User: The target is a DUF2249 domain-containing protein from Chloroflexota: MQSVQEIDLRGVPMPGHLKRAISALNEVAEGSEIILTTDQDVVMKYVPSAAAQLRIRVHMSMPAENLWELTLKPTNKEY

The starting binder is a nanobody, numbered sequentially along its chain: QVQLVESGGGLVQAGGSLRLSCAASESLAYSIFNGWFRQAPGPEREFVATIDNDDRKAYYRNSVKGRFTISRDNAKNTVYLQMNNMKPEDTAVYYCAAIRLRIGGRLYLDIYWGQGTQVTVSS

The predicted pose of the binder on its target:
């Protein structure tokens, strides 16, 4: 059973903020499901494109101004 | 590997200004960010400023916002840090950094550092 990990990056300074977001994508590529919260628009710029390169499904929402939530799941290879 | 060489450090009076330069041996376009970190006596380098190499958005440590400005010159492969209204607590070795995103079977966020330039602010 896969557990969903929640990662909140608010308050984490650069470059660690972006580094953690990138490592989360590697974890998802290995089978994890992650909900990532960020207040840094640079994450929204780079993470969806990087996720696509790893075949990761991304759902994005903006629950508040300058606040983004990304739900990250591995892509199912079934038809 | 990109080589980064900082220059422009030195001694400045409190309230004064100094401009750091960082020359890169490769195009700045290979990096997603270029930036500056600093290390006072202590265990870790602290973030000062980065500039996104695509849209040129700058990010600053709160304590330098409004006093420091990061910029870049793509033709010269050079990143600058303009430091105004300097304070004794700005005293540190300043390191230029290049941040690259590599994509293969995994993602890697690589950080390349220069050798550092000393900045000393006297009162």
């Amino acid at each position: 059973m896969q557990s969903v990990q929640e990662i909140d990056l608010r308050g984490v300074p650069m470059p660690g903020h972006l580094k953690r977001a990138i490592s989360a994508l590697n974890e998802v590529a290995e089978g994890s499901e992650i909900i990532l919260t960020t207040d840094q628009d640079v994450v929204m710029k780079y993470v969806p494109s990087a996720a696509a390169q790893l075949r990761i499904r991304v759902h994005m929402s903006m629950p508040a101004e300058n606040l983004w939530e990304l739900t990250l799941k591995p892509t199912n290879k079934e038809y | 590997q990109v080589q980064l060489v900082e220059s422009g450090g030195g001694l400045v009076q409190a309230g004064g200004s100094l401009r750091l330069s960082c020359a890169a041996s490769e195009s700045l376009a290979y990096s997603i960010f270029n930036g500056w970190f600093r290390q006072a006596p202590g265990p870790e380098r602290e973030f000062v400023a980065t500039i996104d190499n695509d849209d040129r958005k700058a990010y600053y440590r709160n304590s330098v916002k409004g006093r420091f400005t990061i910029s870049r010159d793509n033709a010269k492969n050079t990143v600058y840090l303009q430091m105004n209204n300097m304070k004794p607590e700005d005293t540190a070795v300043y390191y230029c950094a290049a941040i690259r995103l590599r994509i293969g079977g995994r993602l890697y966020l690589d950080i390349y550092w220069g050798q550092g330039t000393q900045v000393t602010v006297s009162s």

Where does it sit?

Expert: On a mostly helical target surface, including Leu18, Ile22, Lys45 and Tyr46, and on a neighboring loop carrying Met14. All structures and outcomes here are computed, with no experimental check. Every replacement is in the nanobody, and each mutant is built on and compared with the best design so far.

User: What's the verdict on L107T?

Expert: No real change in predicted binding, so Leu107 stays. In CDR3, it touches target Ile22, Leu25, Ala50 and Leu54. Threonine retains only Ile22 and the backbone hydrogen bond to target Asn26, but binder Ile103 picks up Ala50 and Leu54, perhaps compensating.

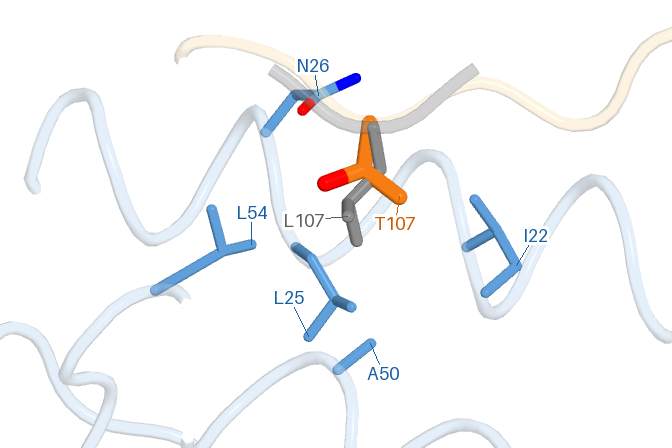
L107T near target Ile22, Leu25 and Asn26, with the old side chain gray, the new one orange and target residues blue. The close-ups each come from a single predicted structure, whose polar contacts are dashed; the text follows the consensus of the predictions, so the two can differ.

User: Is binding preserved with F33W?

Expert: No, it's predicted to drop. Phe33 in CDR1 lies against target Met14, Leu18 and Val42. Tryptophan yields no reliable placement, possibly because its larger ring doesn't fit.

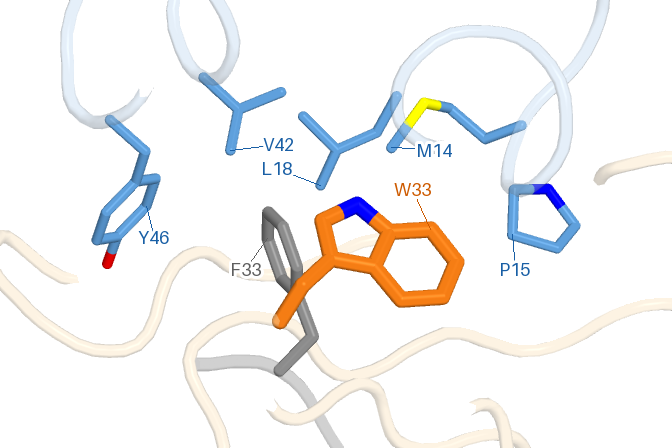
F33W near target Met14, Leu18 and Val42.

User: True or false: L101Y changes binding very little.

Expert: False; predicted binding deteriorates sharply. Leu101 in CDR3 rests on target Ile22. With tyrosine the binding arrangement is uncertain, and a bulky, polar-tipped ring may not suit this nonpolar spot.

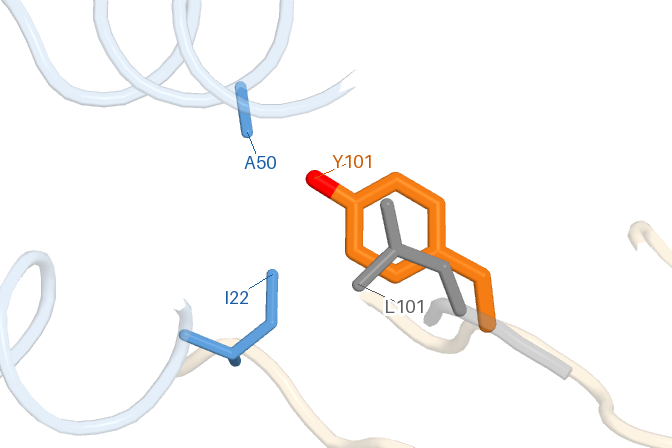
L101Y near target Ile22 and Ala50.

User: Is F33V better, worse or a tie?

Expert: Far better in the predictions, and it's carried forward. Of phenylalanine's three target partners, valine keeps only Val42. Binder Thr50 now reaches target Met14, binder Asp52 reaches Val42, and binder Tyr59 hydrogen-bonds to Asp41's backbone, though some other CDR2 contacts disappear. The smaller side chain may let the nanobody settle more comfortably.

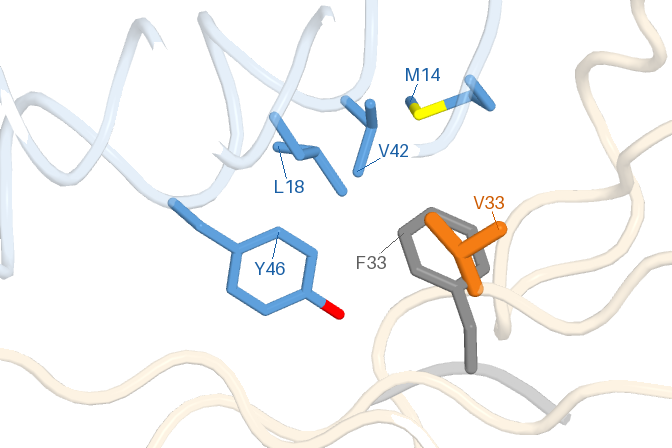
F33V near target Met14, Leu18 and Val42.

User: Does K57Y make a better binder?

Expert: No, the two are predicted to be on par, so lysine stays. Lys57 in CDR2 only grazes target Asp41 and Asn66. Tyrosine leans on Asp41, and binder Asn53 gains a hydrogen bond to target Lys45, without evident benefit.

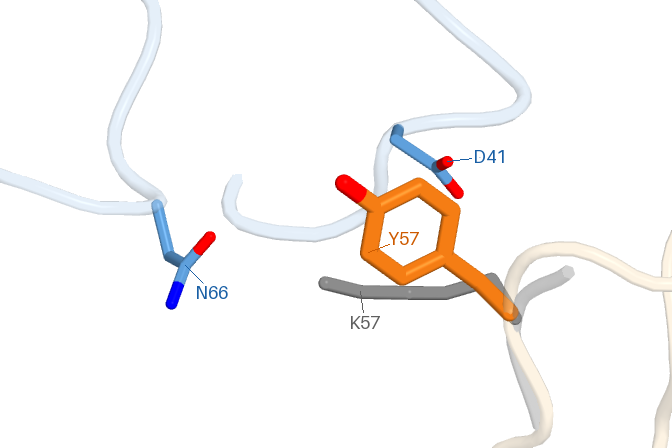
K57Y near target Asp41 and Asn66.

User: Does R106K reduce binding?

Expert: No, predicted binding holds, and arginine stays. Lysine at this CDR3 position still touches target Asn26 but loses arginine's salt bridge to target Glu30, suggesting that bridge is dispensable.

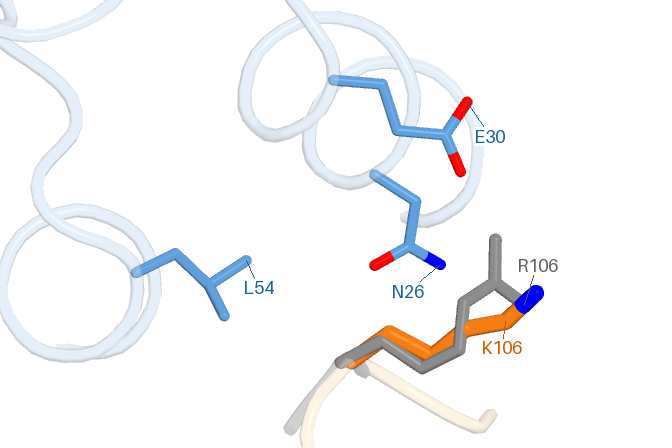
R106K near target Asn26 and Glu30.

User: How does G105S fare?

Expert: Predicted binding is essentially unchanged, and glycine stays. Either residue at this CDR3 position merely brushes target Leu54.

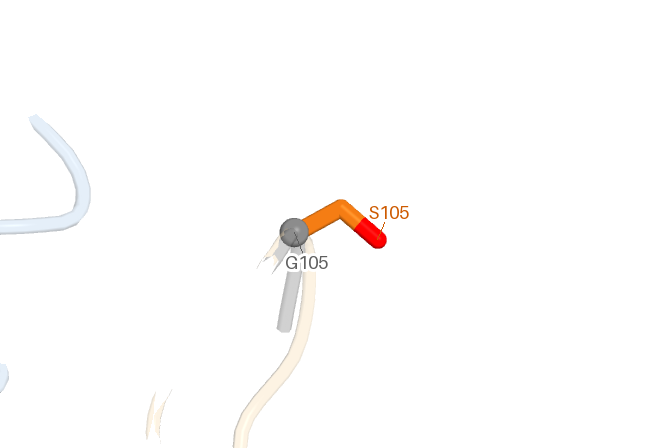
G105S, with no target residue close enough to be drawn.

User: Does binding survive I32K?

Expert: It's predicted to fall steeply. Lysine still meets target Tyr46, as Ile32 in CDR1 does, but binder Val33 and Asp52 both lose target Val42. A flexible, charged side chain probably seats poorly against that ring.

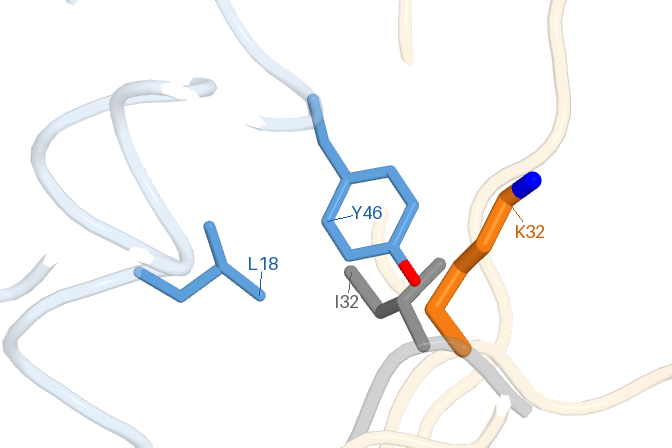
I32K near target Leu18 and Tyr46.

User: True or false: Y59L makes little difference.

Expert: False; predicted binding improves, and Leu59 joins Val33. This CDR2 position keeps touching target Gln40 but gives up its hydrogen bond to Asp41's backbone. Binder Val33 loses target Val42, while binder Lys57 regains a salt bridge to Asp41, which may contribute to the gain.

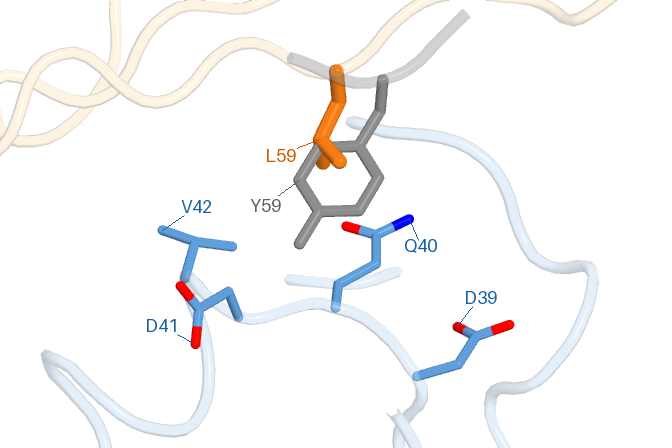
Y59L near target Gln40 and Asp41.

User: Better, worse or tie for I99F?

Expert: A predicted tie, so isoleucine stays. Ile99 in CDR3 skims target Met14, Pro15 and Leu18. Phenylalanine presses against the last two, but binder Val33 loses Met14, perhaps canceling any gain.

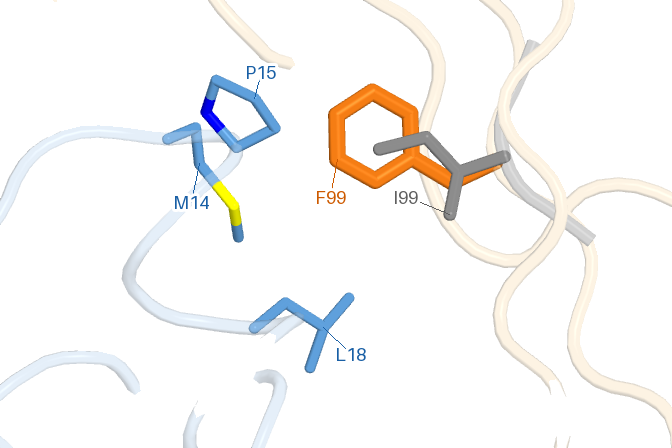
I99F near target Met14, Pro15 and Leu18.

User: Is the I103Q mutant a better binder?

Expert: No, it's predicted to be comparable and isn't kept. Ile103 in CDR3 touches target Gln53. Glutamine does too and adds a hydrogen bond, which may only replace one to water.

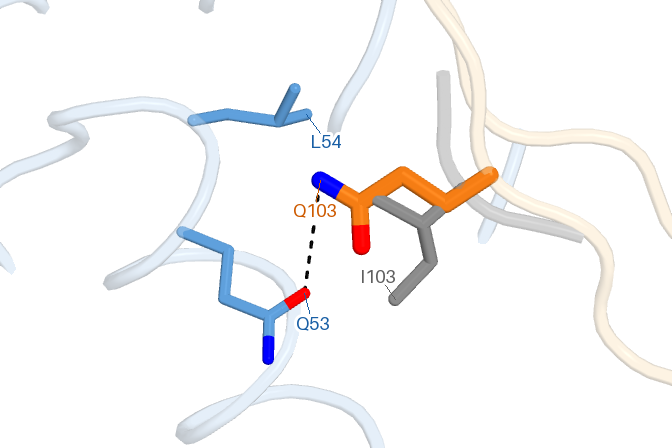
I103Q near target Gln53 and Leu54.

User: Does D55Q weaken binding?

Expert: No, predicted binding holds, and aspartate stays. Asp55 in CDR2 forms a salt bridge with target Lys45; glutamine makes no lasting contact, and binder Asp52's bridge goes too. New contacts, binder Ile32 with target Leu18 and binder Ile103 with target Ala50, may offset this.

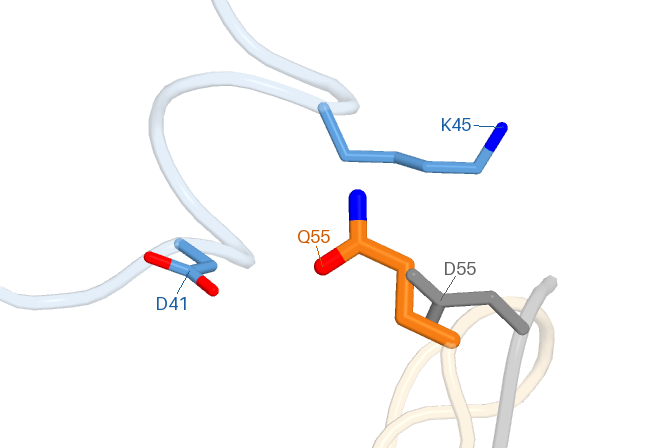
D55Q near target Asp41 and Lys45.

User: What's the verdict on K57Y, now with Leu59 present?

Expert: Favorable: stronger predicted binding, so Tyr57 is carried forward. It trades lysine's salt bridge to target Asp41 for packing against both Asp41 and Lys45, while binder Asn53 gains hydrogen bonds to target Lys45 and Tyr46. The same replacement is neutral with Tyr59, so its value appears to depend on that neighbor.

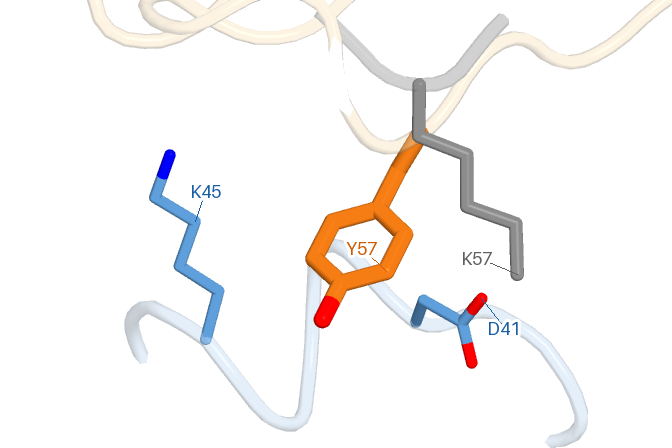
K57Y near target Asp41 and Lys45.

User: Is binding preserved with N53W?

Expert: No, it's predicted to decline. Asn53 in CDR2 hydrogen-bonds to target Lys45 and Tyr46. Tryptophan bonds to and lies against Tyr46 but loses Lys45, apparently a poor exchange.

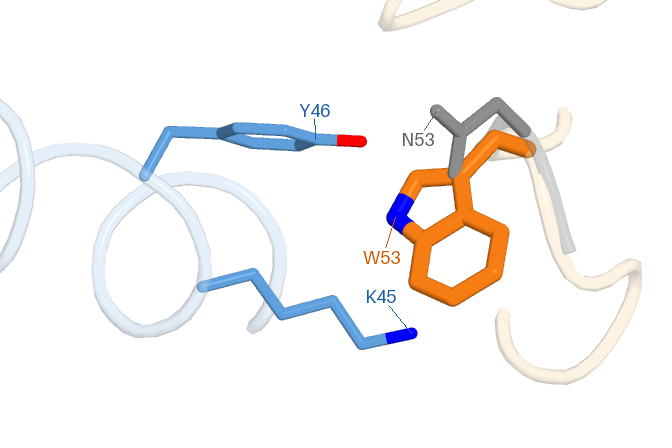
N53W near target Lys45 and Tyr46.

User: True or false: L109S hardly affects binding.

Expert: False; predicted binding weakens. Leu109 in CDR3 covers target Leu18 and Lys19. Serine hydrogen-bonds to Lys19 and touches Ile22 but leaves Leu18, and binder Ile103 loses target Gln53. The new bonds probably can't replace the nonpolar packing.

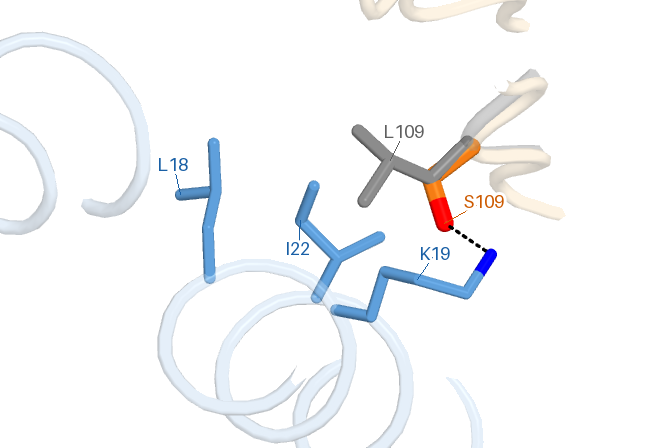
L109S near target Leu18, Lys19 and Ile22.

User: How would you tag I32K on the current design: better, worse or tie?

Expert: Far worse again, by prediction. Ile32 now both packs against target Tyr46 and bonds to it through its backbone. With lysine no dependable arrangement emerges, consistent with this spot preferring a nonpolar side chain.

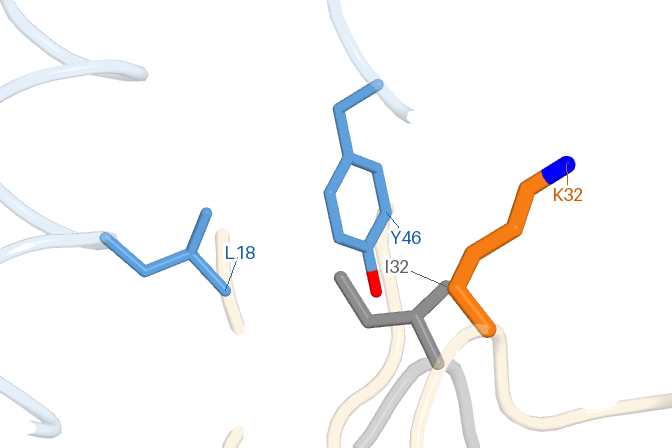
I32K near target Leu18 and Tyr46.

User: Does L109F give a better binder?

Expert: No, predicted binding is similar, and leucine stays. Phenylalanine keeps target Leu18 and Lys19 and adds Ile22, while binder Ile111 loses Lys19. Alongside the serine result, this suggests that covering Leu18 matters more than extra bulk.

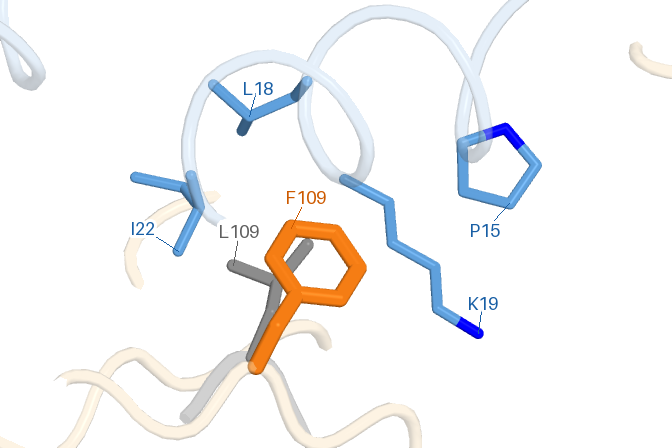
L109F near target Leu18, Lys19 and Ile22.

User: Does N53Y reduce binding?

Expert: Yes, in the predictions it does. Tyrosine loses both of asparagine's hydrogen bonds and scarcely reaches target Tyr46. Both aromatic replacements lose target Lys45, so a compact polar side chain seems to suit this position.

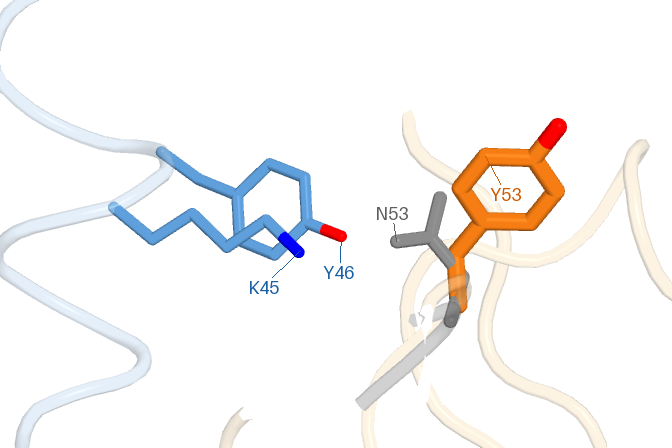
N53Y near target Lys45 and Tyr46.

User: Which design is best overall?

Expert: F33V/K57Y/Y59L, predicted to bind far better than the start, with a confidently modeled interface: QVQLVESGGGLVQAGGSLRLSCAASESLAYSIVNGWFRQAPGPEREFVATIDNDDRYALYRNSVKGRFTISRDNAKNTVYLQMNNMKPEDTAVYYCAAIRLRIGGRLYLDIYWGQGTQVTVSS

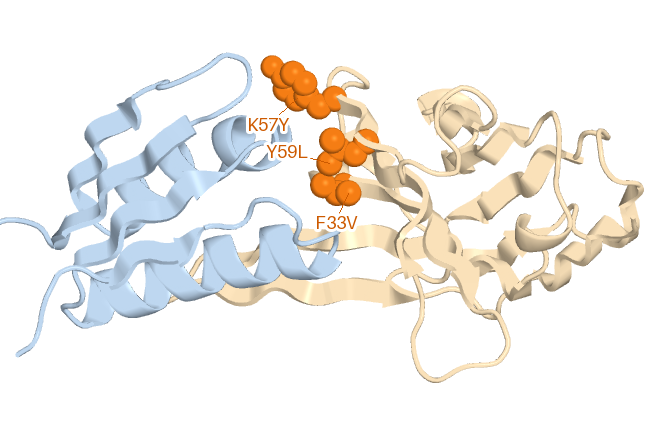
The final complex, with the target pale blue, the binder pale orange and the side chains that differ from the start as orange spheres.

User: What does this target want from a binder?

Expert: The predictions favor nonpolar side chains at three binder positions: Ile32 against target Tyr46, Leu101 against Ile22, and leucine or phenylalanine at 109 over Leu18. Near target Met14 they favor a small residue, Val33, with binder framework residues Phe37 and Phe47 also covering that loop.

In CDR2, they favor compact, polar Asn53 bonding to target Lys45 and Tyr46, and Tyr57 against Asp41 and Lys45 when paired with Leu59 beside Gln40. Binder Asp52 and Asp54 form salt bridges to Lys45, though neither is tested by replacement.

Binder positions 55, 99, 103, 105, 106 and 107 each tolerate the one replacement tried. The predictions argue against lysine at 32, tryptophan at 33, tryptophan or tyrosine at 53, tyrosine at 101 and serine at 109.